Q: An arginine on one of the target's strands lies beside a patch of aromatic side chains, with a greasy loop and an N-terminal helix completing the site. The target is a secretion system C-terminal sorting domain-containing protein from Cytophagales, possibly just one domain of it.

Target sequence: MYNKLIILTFALFLSMTAMAQEVNTNVVSAETSFYNSSVDLNKNRIEIYPNPAVEYVVVQINNSTLENAEFELHSLIGNEIKIDAENLGNGRYKIPVKNYATGYYFVVVKDEATRFKKAFRFLKN

Starting minibinder: MPPEAERAVQERLRYMRSIVHGDLDEDVKMQMLMSFLLDIVEILRREGTPEDQERVKREVLAVLREGQ

Here is the predicted structure of the unmutated complex.
């Protein structure tokens, strides 16, 4: 794992020092494709809002192919907080966060049946 | 680089270090680390000199190597 991130770090910083704005755009685009390589382009497109969050976050899964979507909340130090997301319909799920400390958190959206696992960052105010 | 931008970079390095030493599943760790790495790159693109970019690159690599 860390070898891939180290290589990516060199590539990103080299792009900045080698300079063309177009090159930087291509690196960001390639990294985006890598991040999403496990899903088809328009399937399982996920949005997290509001960000920053105060009382809740909504996970919106567009064009979902997930069979049994599950949600986890993680702090930066890795503490998993098992949660029950409220199904709002139309691929939207509500996660209450009012009682959590201010800081960054990650929502992990996973589905064992389709081998889907993605993490999404938000800031809790 | 402006002091506010330097603080934002150093915060993200601190977050990455916490993730590196945490107990998260490797796939989740990679995604979390990438998220903050991209923030750092964007801050440097907007606010950093070439010297800032080289220094911070070394700092990022040092954090990632702590996980190896």
């Amino acid at each position: 794992m860390y070898n891939k991130l180290i290589i990516l770090t060199f590539a990103l910083f080299l792009s900045m020092t080698a300079m063309a704005q177009e090159v930087n755009t291509n690196v960001v685009s390639a990294e985006t494709s890598f991040y999403n390589s496990s899903v088809d382009l328009n399937k399982n497109r996920i949005e997290i809002y509001p960000n920053p969050a105060v009382e809740y976050v909504v996970v919106q899964i567009n064009n979902s192919t997930l069979e049994n979507a599950e949600f986890e909340l993680h702090s930066l130090i890795g503490n998993e907080i098992k949660i029950d997301a409220e199904n709002l319909g139309n691929g939207r799920y509500k996660i209450p966060v009012k009682n959590y400390a201010t800081g960054y958190y990650f929502v992990v959206v996973k589905d064992e049946a389709t081998r889907f696992k993605k993490a999404f960052r938000f800031l809790k105010n | 680089m402006p002091p506010e931008a330097e603080r934002a970079v150093q915060e993200r390095l601190r977050y990455m270090r916490s993730i590196v030493h945490g107990d998260l599943d490797e796939d989740v760790k990679m995604q979390m680390l990438m998220s903050f790495l991209l923030d750092i790159v964007e801050i440097l693109r907007r606010e950093g000199t070439p010297e800032d970019q080289e220094r911070v690159k070394r700092e990022v690599l040092a954090v990632l190597r702590e996980g190896q």

How do they meet?

A: The binder has three helices. Its second lies against the target's strands, including that arginine, Arg121, and joins the third in holding the target's helix. All structures and effects on binding here are computed judgments of a modelled interface, not measurements.

Q: The first step edits the binder with Tyr15→Glu/Leu24→His/Glu26→Ile/Val28→Gly. What happens?

A: By the model, it is less likely to bind, so the start remains the baseline. His24 hydrogen-bonds to the target's loop backbone, but Gly28 gives up valine's contact with target Val108, and Glu15 puts a charge against target Leu76 and Tyr104. Either could outweigh the gain.

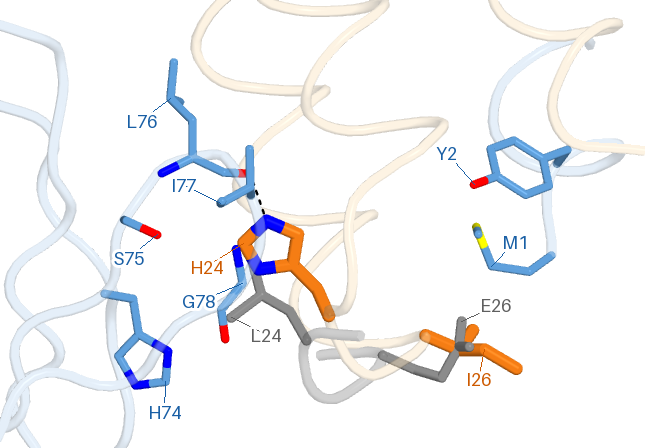
Leu24→His and Glu26→Ile near target Met1, His74 and Gly78, with old side chains gray, new ones orange and target residues blue. Dashes in these pictures mark polar contacts in a single prediction; some don't hold up in repeat predictions, and the text doesn't count them.

Q: What about Leu37→Met/Gln53→Met?

A: Binding becomes more likely in the model, and this is the new baseline. Along the target's helix, position 37 moves from Leu12 to Thr9 and Phe13, and position 53 from Met16 to Gln21. Flexible, nonpolar methionines may fit this greasy helix better, though their contributions cannot be separated.

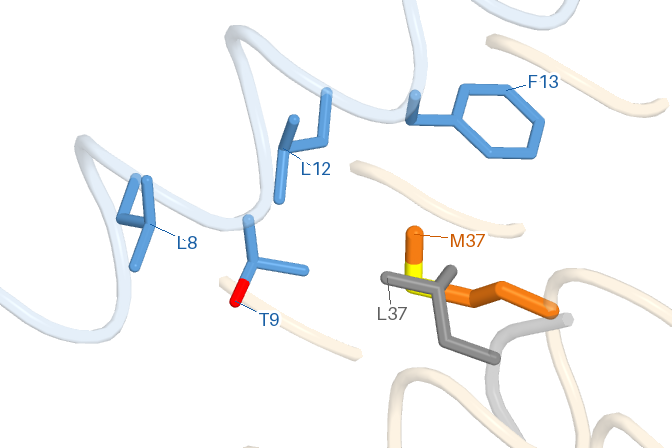
Leu37→Met beside target Thr9, Leu12 and Phe13.

Q: And Pro3→Glu/Gly22→Ser/Met34→Leu/Leu61→Ile?

A: The model rates this less likely to bind, and it is dropped. Ile61 touches more of the target's helix, but Leu34 only grazes it, without methionine's hold on target Leu12. The binder repositions and loses contacts with target Phe13 and Met16, which may explain the decline.

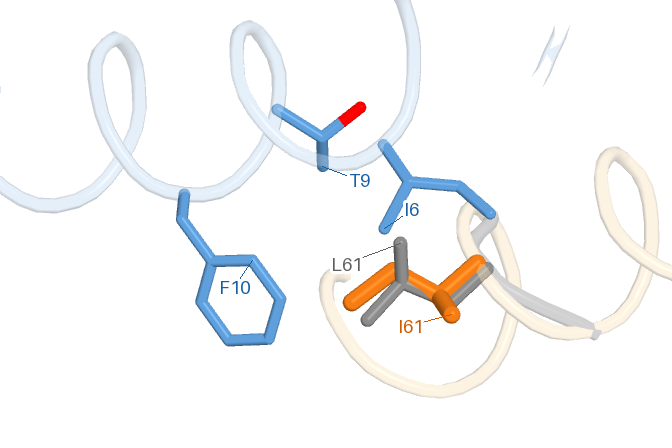
Leu61→Ile near target Ile6, Thr9 and Phe10, with the old binder overlaid on the new pose.

Q: How does Leu61→Phe/Gly67→Phe fare?

A: Predicted binding is less likely, so neither stays. Phe61 meets target Phe10 just as leucine does. Phe67 rests on target Ile6 but loses glycine's backbone hydrogen bond to target Tyr2. The added bulk apparently brings little in return.

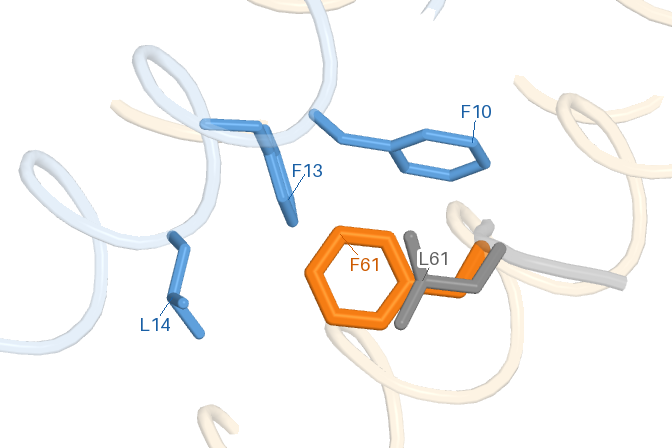
Leu61→Phe beside target Phe10, Phe13 and Leu14.

Q: Next is Gln31→Glu/Asp39→Ser/Leu61→Arg/Gln68→His.

A: That is far less likely to bind, by the model, and is discarded. No reliable placement emerges, so the new contacts are unknown. Removing Asp39's salt bridge to target Arg121 and putting a charge where Leu61 meets target Phe10 are both plausible causes.

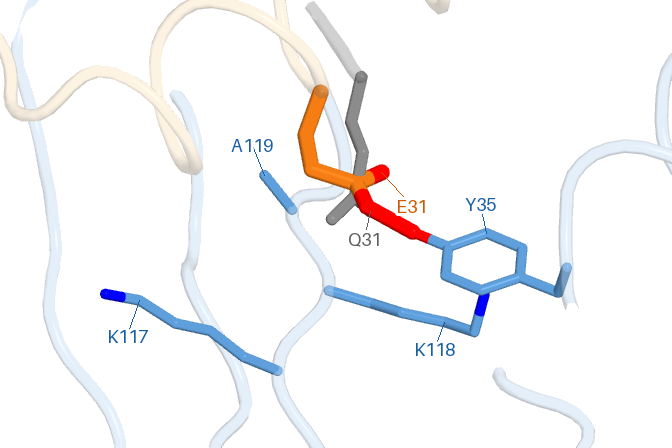
Gln31→Glu with target Lys117, Lys118 and Ala119.

Q: What does Gln31→Met do alone?

A: The predicted likelihood of binding is about the same, and the baseline stands. Glutamine's hydrogen bond to the backbone of target Ala119 gives way to methionine lying along target Lys117, Lys118 and Ala119. Lysine's long hydrocarbon stem can suit a nonpolar neighbour, so this looks like an even trade.

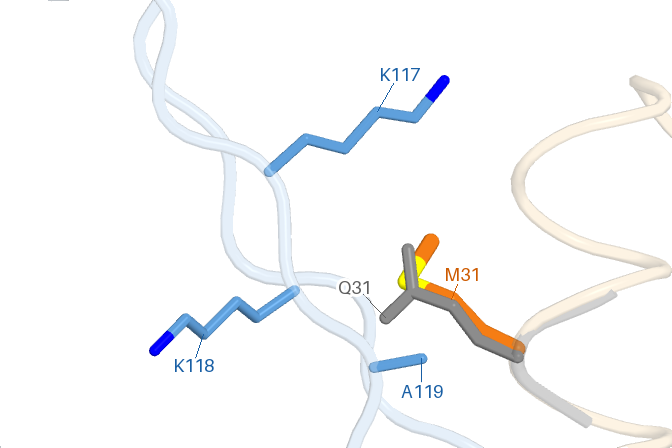
Gln31→Met alongside target Lys117, Lys118 and Ala119.

Q: And Gly22→Ala, in the binder's loop?

A: The model finds it more likely to bind, and it becomes the baseline. Glycine brushes target Ile77, while alanine brushes Gly78 too. Such faint contact explains little; the methyl group might instead steady the binder's loop.

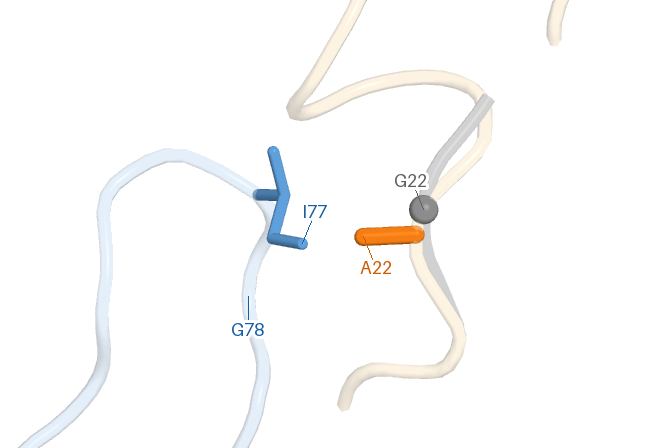
Gly22→Ala near target Ile77 and Gly78.

Q: What follows from Glu26→Arg/Asp39→Ser?

A: Binding is much less likely, by the model, and both are left behind. Position 26 only skims the target's N-terminus before and after. Ser39, short and neutral, cannot replace aspartate's salt bridge to target Arg121. That is the likelier cause, although the charge reversal at 26 may contribute.

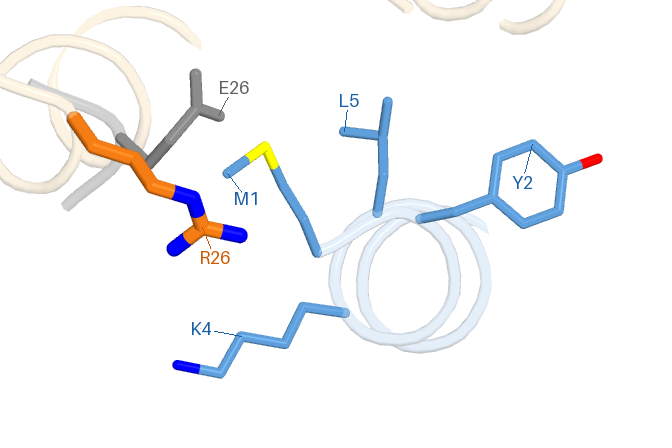
Glu26→Arg near target Met1, Tyr2 and Lys4.

Q: How about Ser18→Ala/Glu26→Asp/Ile40→Val/Leu61→Val?

A: It is about as likely to bind as the baseline, in the model, and is not adopted. Ala18 keeps serine's contact with target Ile77, and Asp26 settles against target Tyr2. Positions 40 and 61 have no consistent target contact in either design, so trimming them plausibly costs little.

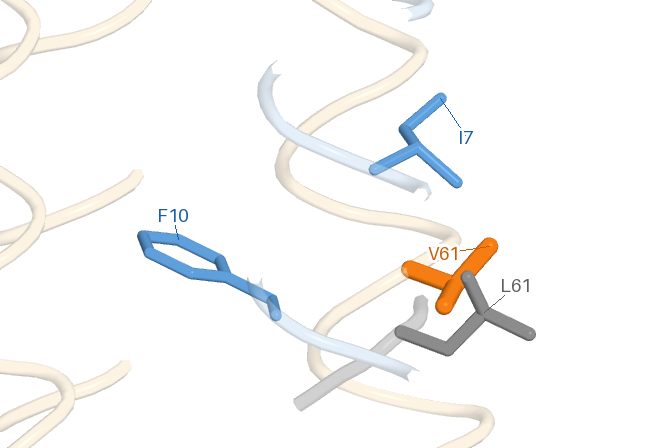
Leu61→Val with target Ile7 and Phe10.

Q: What of Ser18→Ala/Ala22→Gly/Leu24→Ser/Gln31→Met?

A: The model makes this more likely to bind, and all four carry forward, including the return to glycine. Ser24 exchanges leucine's contact with target Gly78 for a hydrogen bond to target His74, and binder Asp23 pairs backbone to backbone with target Ile77. Met31 again lines target Lys117 to Ala119, while Ala18 only lightly meets the target's loop. Better pairing of the two loops may be the reason, but no edit can take sole credit.

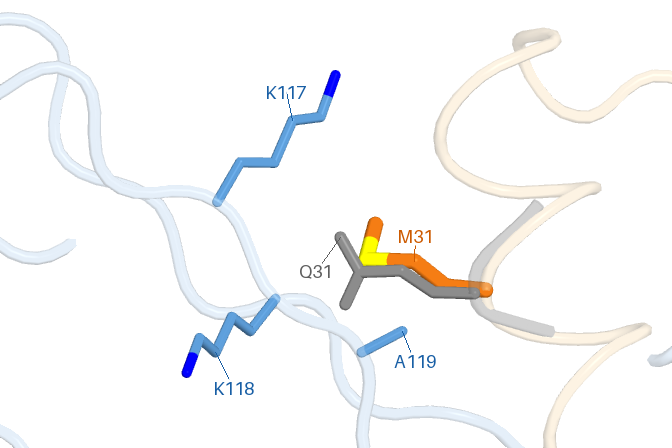
Gln31→Met against target Lys117, Lys118 and Ala119.

Q: Then Ala18→Thr/Ile19→Glu?

A: Predicted binding is far less likely, and the baseline holds. Thr18 sits closer against target Leu76 and Ile77, and Glu19 still meets Leu76 as isoleucine does. The contacts persist, but a carboxylate on that greasy loop probably sheds water without finding a partner.

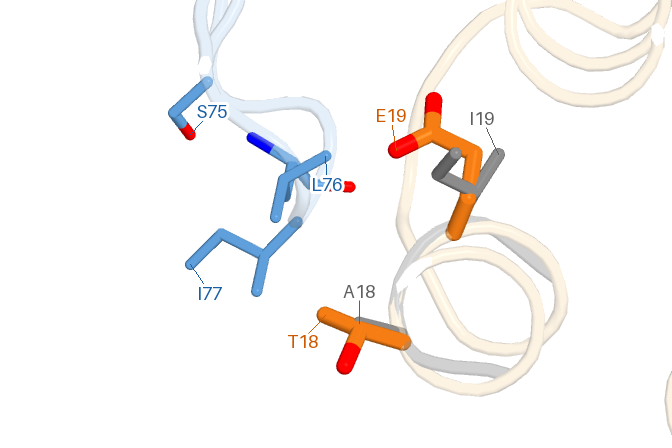
Ala18→Thr and Ile19→Glu beside target Ser75, Leu76 and Ile77.

Q: What does Tyr15→Phe change?

A: By the model, binding is about equally likely, so tyrosine stays. Both rings rest against target Leu76 and Tyr104, suggesting that the hydroxyl adds little.

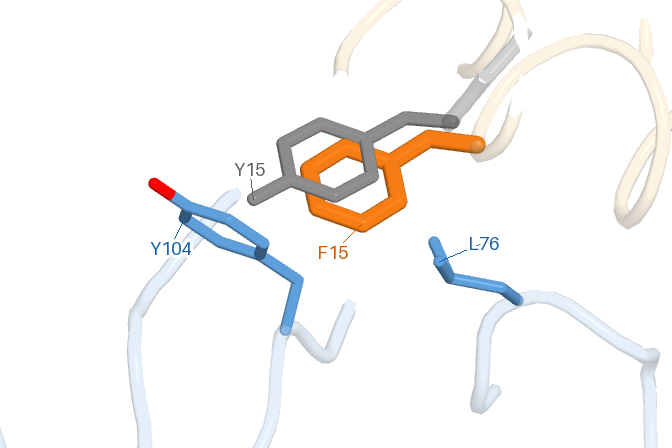
Tyr15→Phe beside target Leu76 and Tyr104.

Q: And Val60→Tyr?

A: The modelled likelihood hardly moves, and valine is kept. Tyrosine leaves valine's place against target Phe10 and Phe13 to hydrogen-bond with target Thr9. The binder's second helix gains some contacts with the target's helix and loses others, which seem to balance.

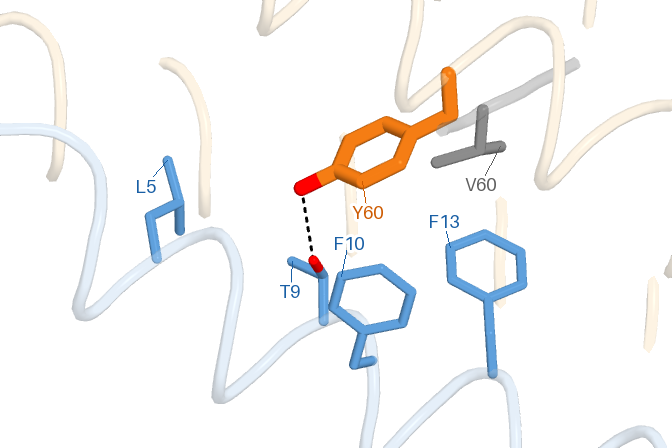
Val60→Tyr near target Thr9, Phe10 and Phe13.

Q: What about Phe36→Asn/Met37→Gln/Met53→Val/Lys57→Leu?

A: This is much less likely to bind, the model says, and is set aside. Phe36 spans target Leu76, Tyr104, Phe106 and Arg121, whereas asparagine merely grazes Leu76. Gln37 hydrogen-bonds to target Thr9 but leaves Phe13, Val53 moves from target Gln21 to Met16, and Leu57 loses lysine's hydrogen bond to target Thr17. Vacating the aromatic patch is a likely contributor.

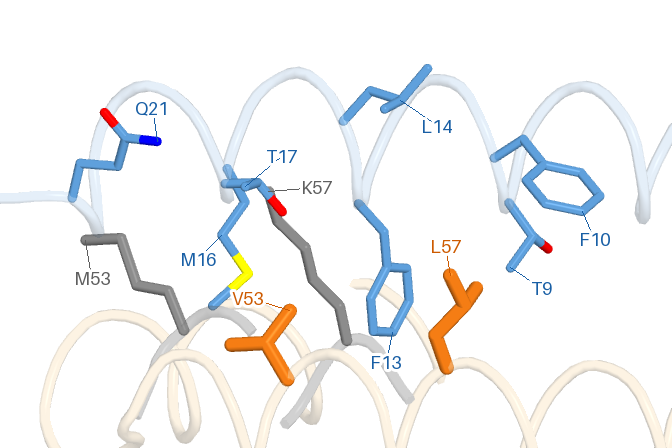
Lys57→Leu and Met53→Val near target Phe13, Met16, Thr17 and Gln21.

Q: How does Ala18→Val/Asp27→Arg/Phe36→Tyr/Val41→Phe come out?

A: Far less likely to bind, by the model, so nothing is retained. The binder has no dependable placement, leaving only inference. Arg27 replaces an aspartate that pairs with target Lys117, inviting repulsion. Tyr36 adds a hydroxyl at the aromatic patch, and Phe41 may crowd target Phe13 and Met16, where valine fits.

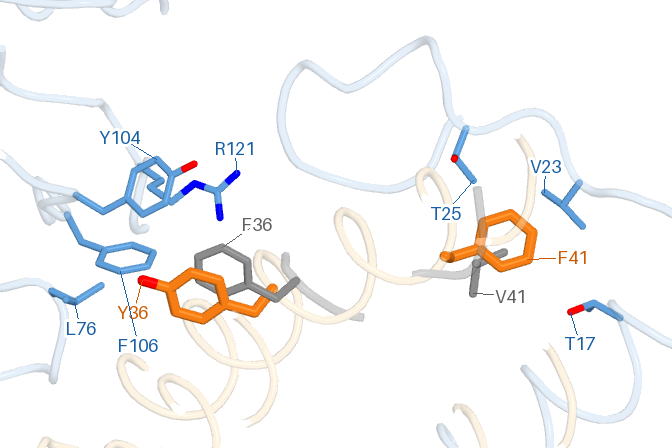
Phe36→Tyr and Val41→Phe with target Thr17, Leu76, Tyr104, Phe106 and Arg121.

Q: And Phe36→Leu/Val60→Ile?

A: The predicted chance of binding falls sharply, and the baseline is unchanged. Leu36 loses target Tyr104 and Phe106 and scarcely reaches Leu76 and Arg121. Ile60 loses target Phe10 and Phe13, and the binder shifts. Since tyrosine at 60 gives up those same contacts without harm, the missing ring at 36 is the stronger suspect.

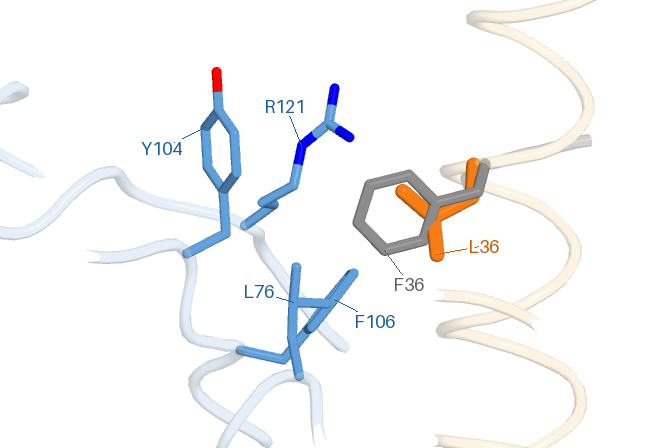
Phe36→Leu among target Leu76, Tyr104, Phe106 and Arg121.

Q: What happens with Met32→Phe/Val60→Leu?

A: The model judges binding far less likely, and both are dropped. Phe32 keeps target Phe106 but loses Leu76, while Leu60 moves from the target's Phe10 and Phe13 to Thr9. The binder sits differently, and its loop loses the hydrogen bonds to target His74 and Ile77. A rigid ring may not fit where methionine bends, though Leu60 could share the blame.

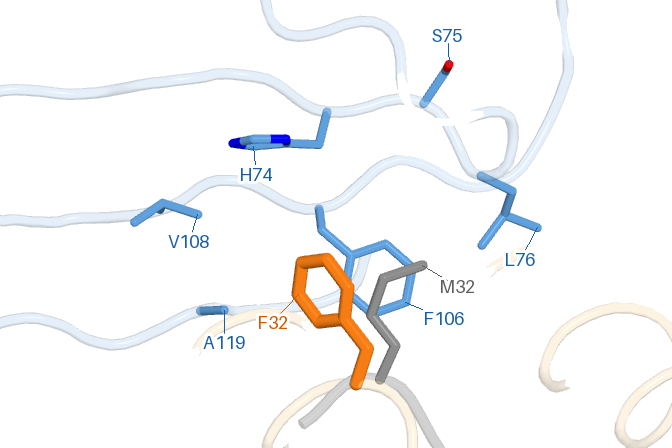
Met32→Phe near target His74, Leu76 and Phe106.

Q: Which design is best overall?

A: The one carrying Ser18→Ala/Leu24→Ser/Gln31→Met/Leu37→Met/Gln53→Met. By the model, it is far more likely to bind than the start, and its interface is confidently predicted.

Final sequence: MPPEAERAVQERLRYMRAIVHGDSDEDVKMMMLMSFMLDIVEILRREGTPEDMERVKREVLAVLREGQ

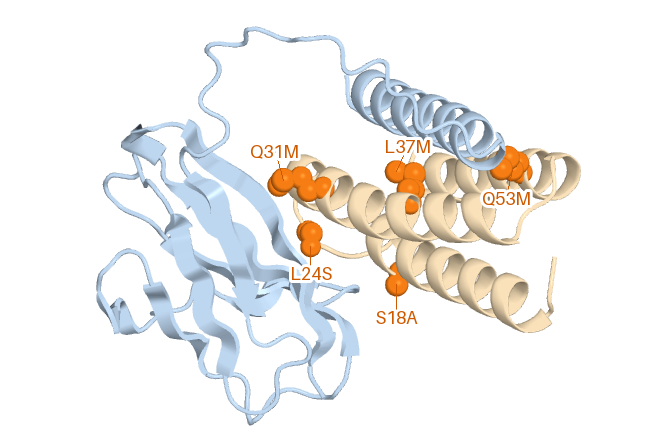
The final complex, with the target pale blue, the binder pale orange and side chains that differ from the start as orange spheres.

Q: So what does this target want from a binder?

A: The predictions favor a nonpolar centre with matched polar partners around it, though most positions are tested only in combination. The target's Leu76, Tyr104 and Phe106 suit phenylalanine at binder position 36, flexible methionine at 32, isoleucine at 19 and either tyrosine or phenylalanine at 15.

Around that centre, they favor acids at binder positions 39 and 27, facing target Arg121 and Lys117, and a loop whose Asp23 backbone and Ser24 hydrogen-bond to target Ile77 and His74. Position 31 accepts glutamine or methionine. The target's helix, especially Phe10, Leu12, Phe13 and Met16, suits moderately sized nonpolar side chains such as the binder's Met34, Met37 and Val41, with Met53 reaching its far end.

The changes to avoid, on these predictions, are charges against target Leu76, losing the acids that face its basic residues, replacing the binder's Phe36, and adding bulk at binder positions 32 or 41.